The target was a putative NUDIX hydrolase from Nitrososphaeria. Its site combined an N-terminal helix, the long loop that follows it, and a neighbouring patch of helix and strand, where exposed hydrophobic side chains lay among charged ones.

Target sequence: MISEKEFIELVLEKSNSLEYFKNIDLTAKGEFKSEQSSVLVIIHFNHEYNPTVIFTKRSSNLRNHAGEISFPGGRVSNQDSSIIETAIRETYEEIGLSIQKEKIFGSLAPTNTYTTKILIYPFIVILGKISFPLEPNEEVEQVIEIPLEILRDSMTIDEDHSSRENKMFKFNVDGYLIWGATARILKNLLDMIYAH

Starting minibinder, 89 residues: MDEVIRRYEENVKETERLVKESKDEELRKYLKDFIYNIRIDILIHEQLIEKFKGDEEMLKKIRRRGLKLASDIAEFIEYLKKVVKEKNQ

The two are predicted to dock like this:
Amino acid sequence: MISEKEFIELVLEKSNSLEYFKNIDLTAKGEFKSEQSSVLVIIHFNHEYNPTVIFTKRSSNLRNHAGEISFPGGRVSNQDSSIIETAIRETYEEIGLSIQKEKIFGSLAPTNTYTTKILIYPFIVILGKISFPLEPNEEVEQVIEIPLEILRDSMTIDEDHSSRENKMFKFNVDGYLIWGATARILKNLLDMIYAH
Amino acid sequence: MDEVIRRYEENVKETERLVKESKDEELRKYLKDFIYNIRIDILIHEQLIEKFKGDEEMLKKIRRRGLKLASDIAEFIEYLKKVVKEKNQ
């Protein structure tokens, strides 16, 4: 069990946005990512139990990434004053949850999408109790809530997307499959909280 | 100005110089994204200070974390200086 304040302390002590940049091989030929997106890694403490993470499931009617599980968020728009405002705006549009900027107090290492070369900036939001159900829009089939401890216990190696140089992970919880960039972000969060 | 913010701003200025010096287009894009990431660190630090105003123990931790990260960034910039020099050859 971990309290909200203890969770914040771990995030403060262990978050390291620099790691993404350190892991890029600057001697290799290749194009650096130019498109940016952001997501909110929303952690809520409805009980004194383990923190719980909010995900979205993309509508099955969408052209790309139909049915995929991800954090709320999206690509930067011209109307956004900052990358944080992008995540806040997209979260409200997707699930009707209005997040004040003051609820963001940490970040995780930026993460590339697997194939599309989009750089994702994850921001950590901590909330106390929240009302359910949330209101998904037409792009979101479902809002999914999973305790962080259950996510930790469900982690396995994603053999289909791993290489000798790069282990990838996946999470299978109640028939929901989390993989790709979302799984990478989630792995980083779990390491921050549990690998000490 | 907060000492942590001052150090992050120094890191930004140093990296901006590297952008100007770099002849390699891909490295310039990397350096610009790196600057953007430092500015995100500035924003997060400011929000943490405001959130925990009045909580002296948390404020000490926030400042310690900021100084550590700013120092780590400065050290990494020294590596980036070498990369720029090598790529310009």

The binder met this surface mainly through its second and third helices. Each candidate was made from the best design so far, the incumbent, and compared with it. All structures and effects came from computed predictions of the interface, and none was measured.

The first candidate carried p.Lys87Trp, near the end of helix 3, where the lysine hydrogen-bonded to the backbone of target Leu26. The prediction was essentially unchanged, and the edit was not kept. Trp87 preserved the hydrogen bond and added packing against target Lys29, while binder Leu27 lost contact with target Leu26. This peripheral position appeared not to require lysine.

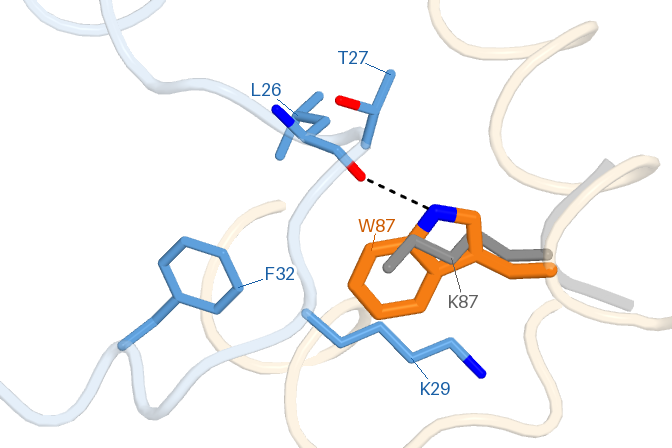
The p.Lys87Trp edit, with the old side chain gray, the new one orange, and target Leu26, Thr27, Lys29 and Phe32 blue. Each close-up shows one of several predicted models, with close polar atoms joined by dashes; a bond that most other predictions lack is treated as absent in the text.

The next candidate combined p.Leu27Val + p.Tyr30Met + p.Asp41Ser in helix 2. Leu27 had rested on target Leu26, and Asp41 had grazed target Ser17. Tyr30 had lain among target Phe21, Ile24, Leu26 and Phe32, hydrogen-bonding to the Phe21 backbone. The combination underperformed in silico and was dropped. Met30 reached only target Leu26, and neither Val27 nor Ser41 held a persistent contact. Removing the ring from a hydrophobic cluster was a plausible cause, although that edit was not isolated.

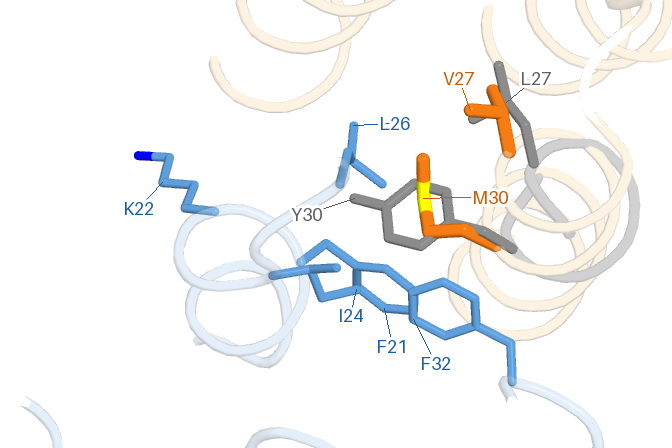
The p.Tyr30Met and p.Leu27Val edits beside target Phe21, Ile24, Leu26 and Phe32.

In p.Lys51Arg + p.Tyr79Phe + p.Leu80Ile, the helix 2 lysine had packed against target Phe105, and both helix 3 residues had only brushed target Leu26. The calculation rated the candidate about level with the incumbent, which stayed. Arg51 lay against target Glu102, close to the like charge of target Lys103, while Phe79 and Ile80 remained marginal. These conservative edits probably altered little that the interface depended on.

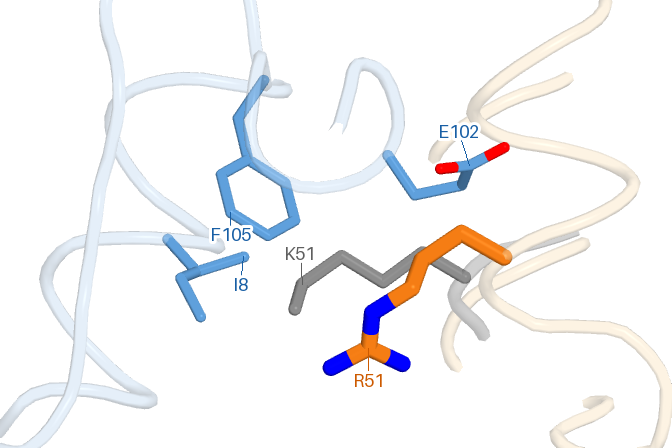
The p.Lys51Arg edit with target Ile8, Glu102 and Phe105.

The candidate p.Asp33Gly + p.Lys51Leu + p.Asp72Glu changed two helix 2 residues, which had contacted target Phe21 and Phe105 respectively, and a helix 3 aspartate at the fringe of target Leu18. It came out behind in the prediction. Leu51 packed against target Glu102 and Phe105, and Glu72 hydrogen-bonded to target Asn16, but Gly33 scarcely reached target Phe21. Glycine offers no side chain and tends to weaken helices, which may have outweighed the added contacts.

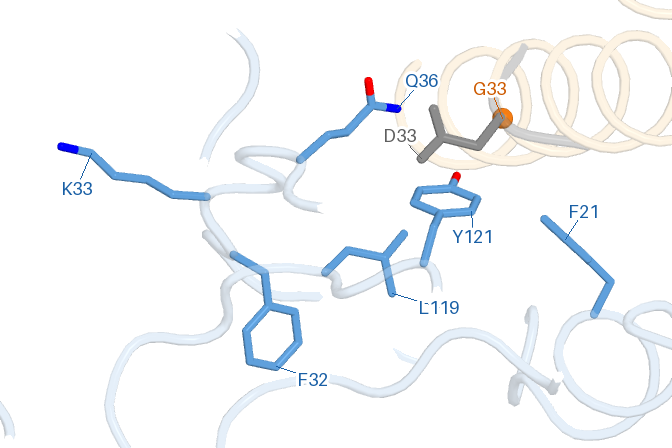
The p.Asp33Gly edit with nearby target residues, including Phe21 and Phe32.

The single edit p.Phe76Ser replaced a helix 3 ring that had sat against target Leu18, Phe21 and Lys22. The predicted loss was large. The binder could no longer be placed reliably on the target, so no new contacts could be assigned. A small polar serine presumably could not cover this largely hydrophobic patch, suggesting that binder Phe76 served as an anchor.

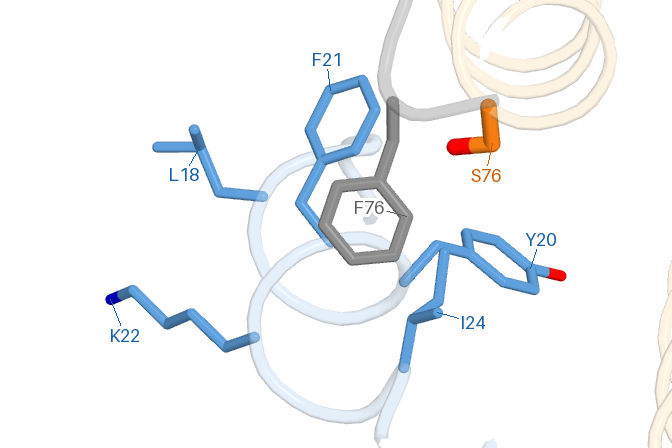
The p.Phe76Ser edit with target Leu18, Phe21, Lys22 and their neighbours.

With p.Leu43Trp, the change fell on a helix 2 leucine that had touched target Ile84. The calculation showed no clear preference, and the starting design remained the incumbent. Trp43 retained that contact and extended to target Lys101 and Ile104, but binder Phe52, Asp55 and Met58 lost contacts with the target's N-terminal helix. Additional local packing thus brought no net predicted benefit.

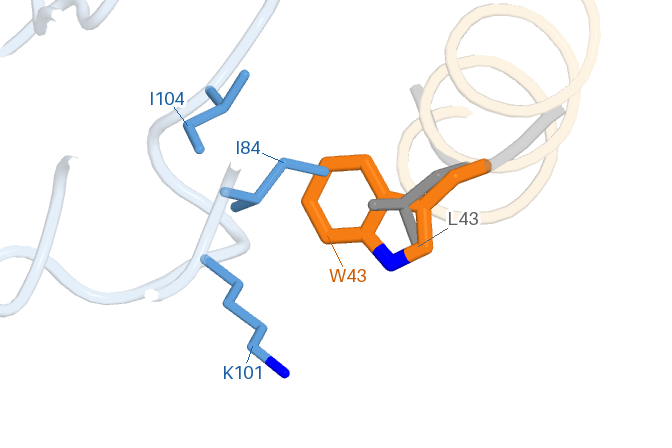
The p.Leu43Trp edit beside target Ile84, Lys101 and Ile104.

Helix 3 was edited in p.Asp72Tyr + p.Ile73Leu + p.Tyr79Ile. Ile73 had packed against target Leu18, while Asp72 and Tyr79 had made glancing contact with target Leu18 and Leu26, respectively. The candidate was disfavored by the calculation. Tyr72 and Leu73 engaged the target much as their predecessors had, and Ile79 made no lasting contact. These small differences did not clearly explain the result.

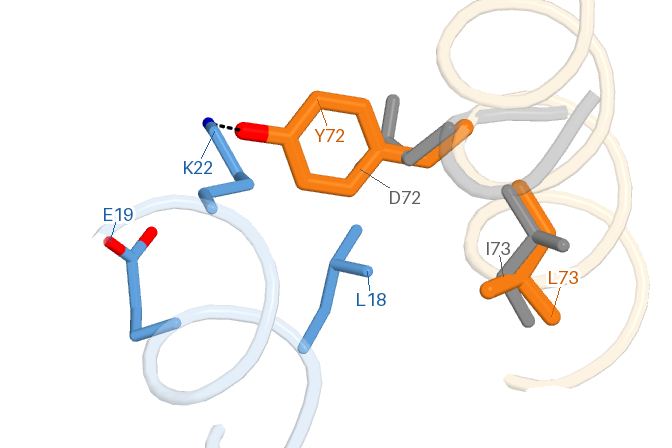
The p.Ile73Leu and p.Asp72Tyr edits near target Leu18, Glu19 and Lys22.

The candidate p.Lys29Arg + p.Ile44Met + p.Phe76Lys spanned both interface helices. Binder Lys29 had contacted target Phe32, Ile44 had lain on the target strand at Phe105 and Gly106, and Phe76 had covered target Leu18, Phe21 and Lys22. The set was predicted to destabilize the complex severely. Met44 still met target Phe105, but Arg29 disengaged and Lys76 only skimmed target Phe21. Given the earlier serine result, loss of the ring at position 76 was the likeliest cause, though the other edits may have contributed.

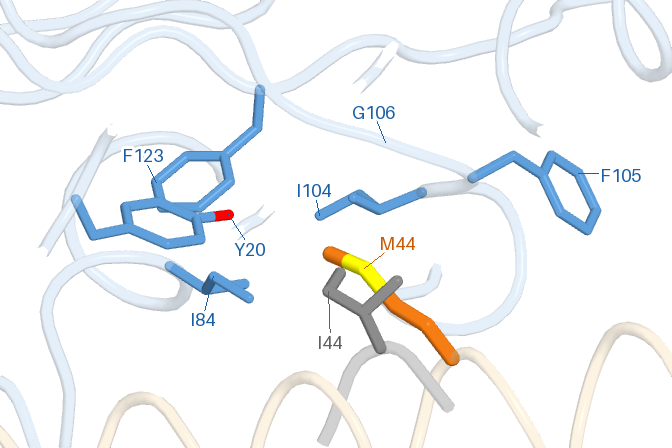
The p.Ile44Met edit among target residues including Ile104, Phe105, Gly106 and Phe123.

The edit p.Ile44Thr changed only the helix 2 isoleucine that had rested on target Phe105 and Gly106. It outperformed the starting design in silico and became the incumbent. Thr44 kept the packing with target Phe105 and hydrogen-bonded to the backbone of target Glu102. Farther along the helix, binder Asp33 gained hydrogen bonds to target Tyr20 and Ser82. A smaller branched side chain bearing a hydroxyl probably suited this mix of ring and exposed backbone, and may have let the helix settle differently.

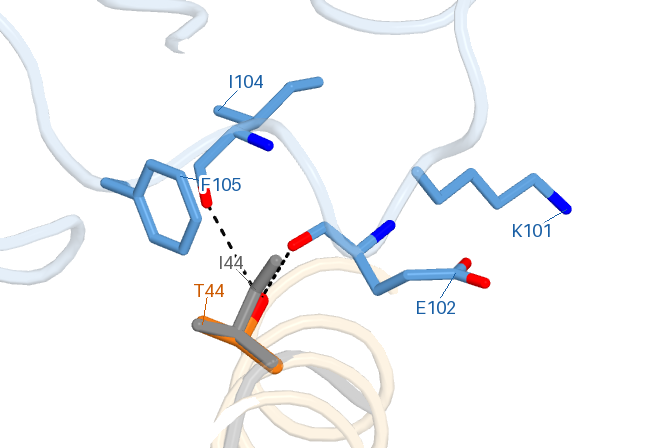
The p.Ile44Thr edit, with the old binder laid onto the new pose, beside target Lys101, Glu102, Ile104 and Phe105.

On the Thr44 background came p.Asp41Asn + p.Gln47Tyr + p.Leu69Arg. In helix 2, Asp41 had hydrogen-bonded to target Ser17, and Gln47 had packed against target Glu102 and bonded to its backbone. In helix 3, Leu69 had touched target Asn16 and Leu18. The result was a predicted gain, and all three edits were carried forward. Asn41 kept the bond to target Ser17, Tyr47 spread across target Glu102, Lys103 and Phe105, and Arg69 hydrogen-bonded to the backbone of target Ser15 and Phe105. Broader aromatic packing and an arginine bridging two target segments could both have helped, but their effects were not separated.

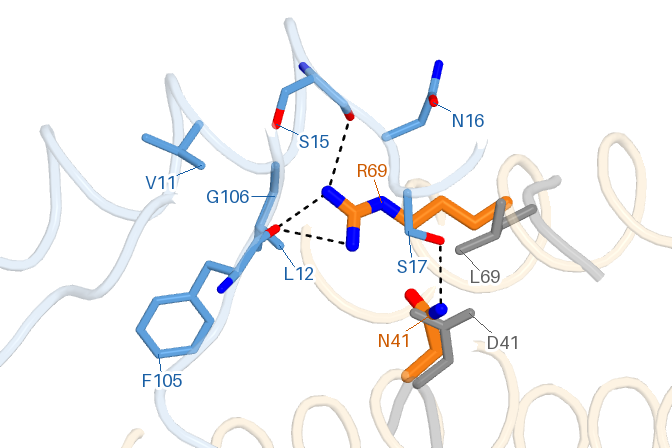
The p.Leu69Arg and p.Asp41Asn edits with target residues including Ser15, Asn16, Ser17 and Phe105.

The candidate p.Met58Ala + p.Lys61Arg + p.Arg69Leu altered helix 3 of the new incumbent. Met58 had packed against target Lys5 and Glu9, Lys61 had formed a salt bridge with that glutamate, and Arg69 had bonded to the target backbone. The candidate came out far behind in the prediction, with no dependable placement from which to read contacts. Leucine at position 69 had been compatible with earlier complexes, so losing the backbone bonds and the Met58 packing together may have mattered more than the reversion alone.

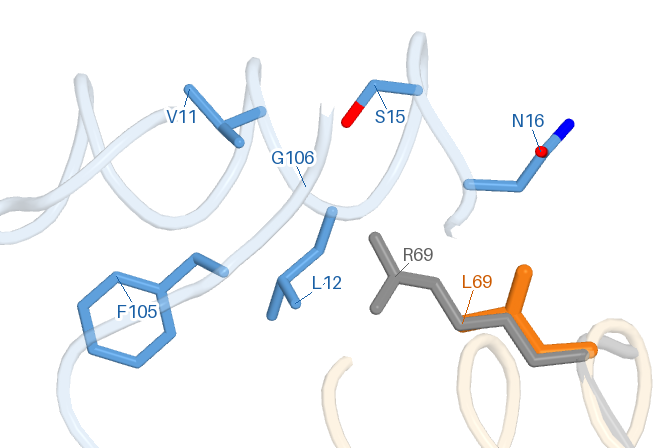
The p.Arg69Leu edit, with the variant laid onto the earlier design's pose, near target Ser15, Asn16 and Phe105.

In p.Ile62Tyr, the original helix 3 residue had made only slight contact with target Leu12. The calculation strongly disfavored the edit. Tyr62 found no stable partner on the target, the binder shifted, and binder Leu27 and Tyr36 lost packing far from the edit. The larger ring may not have fitted in the existing arrangement, which would make size important even at a position with little direct contact.

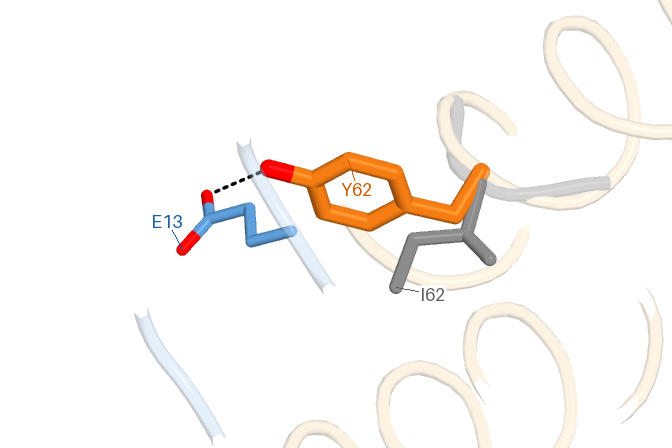
The p.Ile62Tyr edit, with the old binder laid onto the new pose, near target Glu13.

The edit p.Thr44Glu replaced the threonine that, in this incumbent, packed against target Phe105. A large predicted loss followed, and threonine was retained. Glu44 still touched that ring, but binder Asn37 lost a hydrogen bond to target Ser17, and binder Leu48 parted from target Ile8 and Leu12. A longer, charged side chain was probably costly to bury here, particularly near target Glu102.

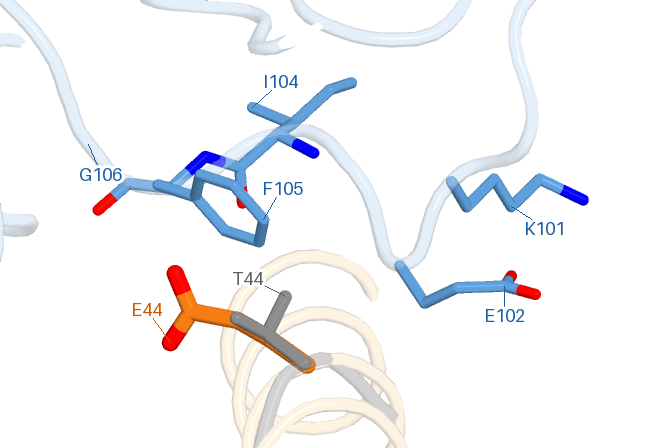
The p.Thr44Glu edit among target Lys101, Glu102, Ile104, Phe105 and Gly106.

Another candidate carried p.Glu26Val + p.Tyr30Trp + p.Leu80Ser. Binder Glu26 had touched target Phe32 near the like-charged target Glu31, Tyr30 had occupied the hydrophobic cluster around target Phe21, and Leu80 had grazed target Leu26. The outcome was neutral in silico, leaving the incumbent in place. Trp30 packed against target Phe21, Ile24 and Thr27 and hydrogen-bonded to target Asn23, while Val26 and Ser80 were marginal. Set beside the methionine candidate, this suggested that another aromatic ring could serve at position 30, although both comparisons involved other edits.

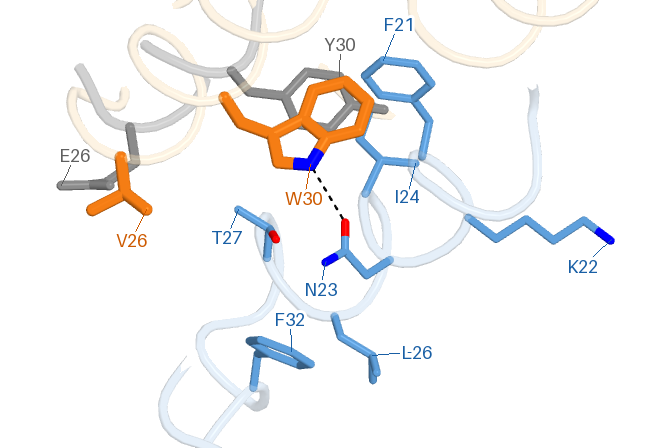
The p.Tyr30Trp and p.Glu26Val edits along the target loop containing Phe21, Asn23, Ile24, Thr27 and Phe32.

The set p.Phe34Tyr + p.Tyr36Trp + p.Leu43Gly lay within helix 2. Phe34 had contacted target Leu18 and Phe21, and Leu43 target Lys101 and Glu102. Tyr36 had packed against target Ser82, Ile84, Glu85 and Lys101, hydrogen-bonding to the latter two. The candidate underperformed in silico and was set aside. Tyr34 kept the same partners, but Trp36 lacked the hydrogen bonds and the contact with target Ile84, and Gly43 hardly reached the target. Either the missing hydroxyl at position 36 or a glycine within the helix could have been responsible.

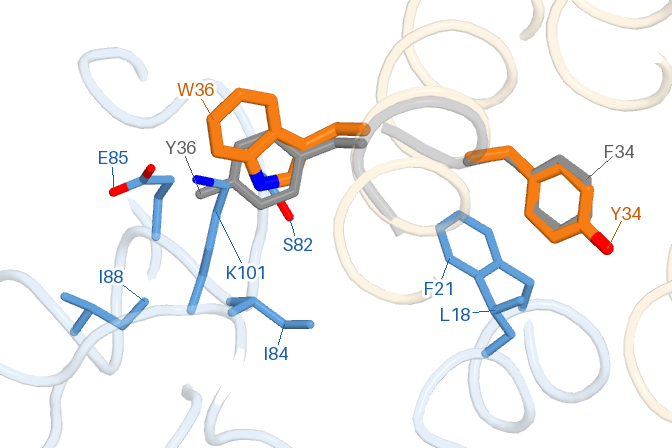
The p.Tyr36Trp and p.Phe34Tyr edits with target residues including Leu18, Phe21, Ser82, Glu85 and Lys101.

The best design overall carried p.Asp41Asn + p.Ile44Thr + p.Gln47Tyr + p.Leu69Arg. It was strongly favored over the starting design by the calculation, and its interface was predicted with confidence.

Final sequence: MDEVIRRYEENVKETERLVKESKDEELRKYLKDFIYNIRINILTHEYLIEKFKGDEEMLKKIRRRGLKRASDIAEFIEYLKKVVKEKNQ

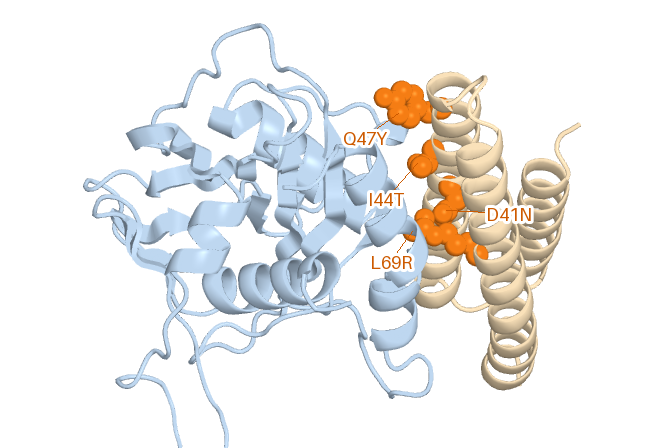
The final complex, with the target pale blue, the binder pale orange, and side chains that differ from the start as orange spheres.

Taken together, the predictions favored a binder that covered the target's hydrophobic loop around Phe21 with aromatic side chains: Phe76 most clearly, supported by Phe34 and a tyrosine or possibly a tryptophan at position 30. Against target Phe105, they favored a compact, uncharged threonine at binder position 44. They also favored, as a group, binder Asn41 bonding to target Ser17, Tyr47 lying across target Glu102, Lys103 and Phe105, and Arg69 reaching the target backbone. In the best model, binder Asp33, Tyr36 and Asn37 supplied further hydrogen bonds, while binder Leu48, Phe52 and Met58 packed along the target's N-terminal helix, flanked by salt bridges.

The predictions argued most directly against serine at binder position 76, a long acidic side chain at 44 and a bulky ring at 62. Less directly, because other edits came with them, they argued against methionine at 30, lysine at 76, glycine in helix 2, and removing Met58 and Arg69 together. Larger rings at positions 43 and 87 added local contacts without improving predicted binding.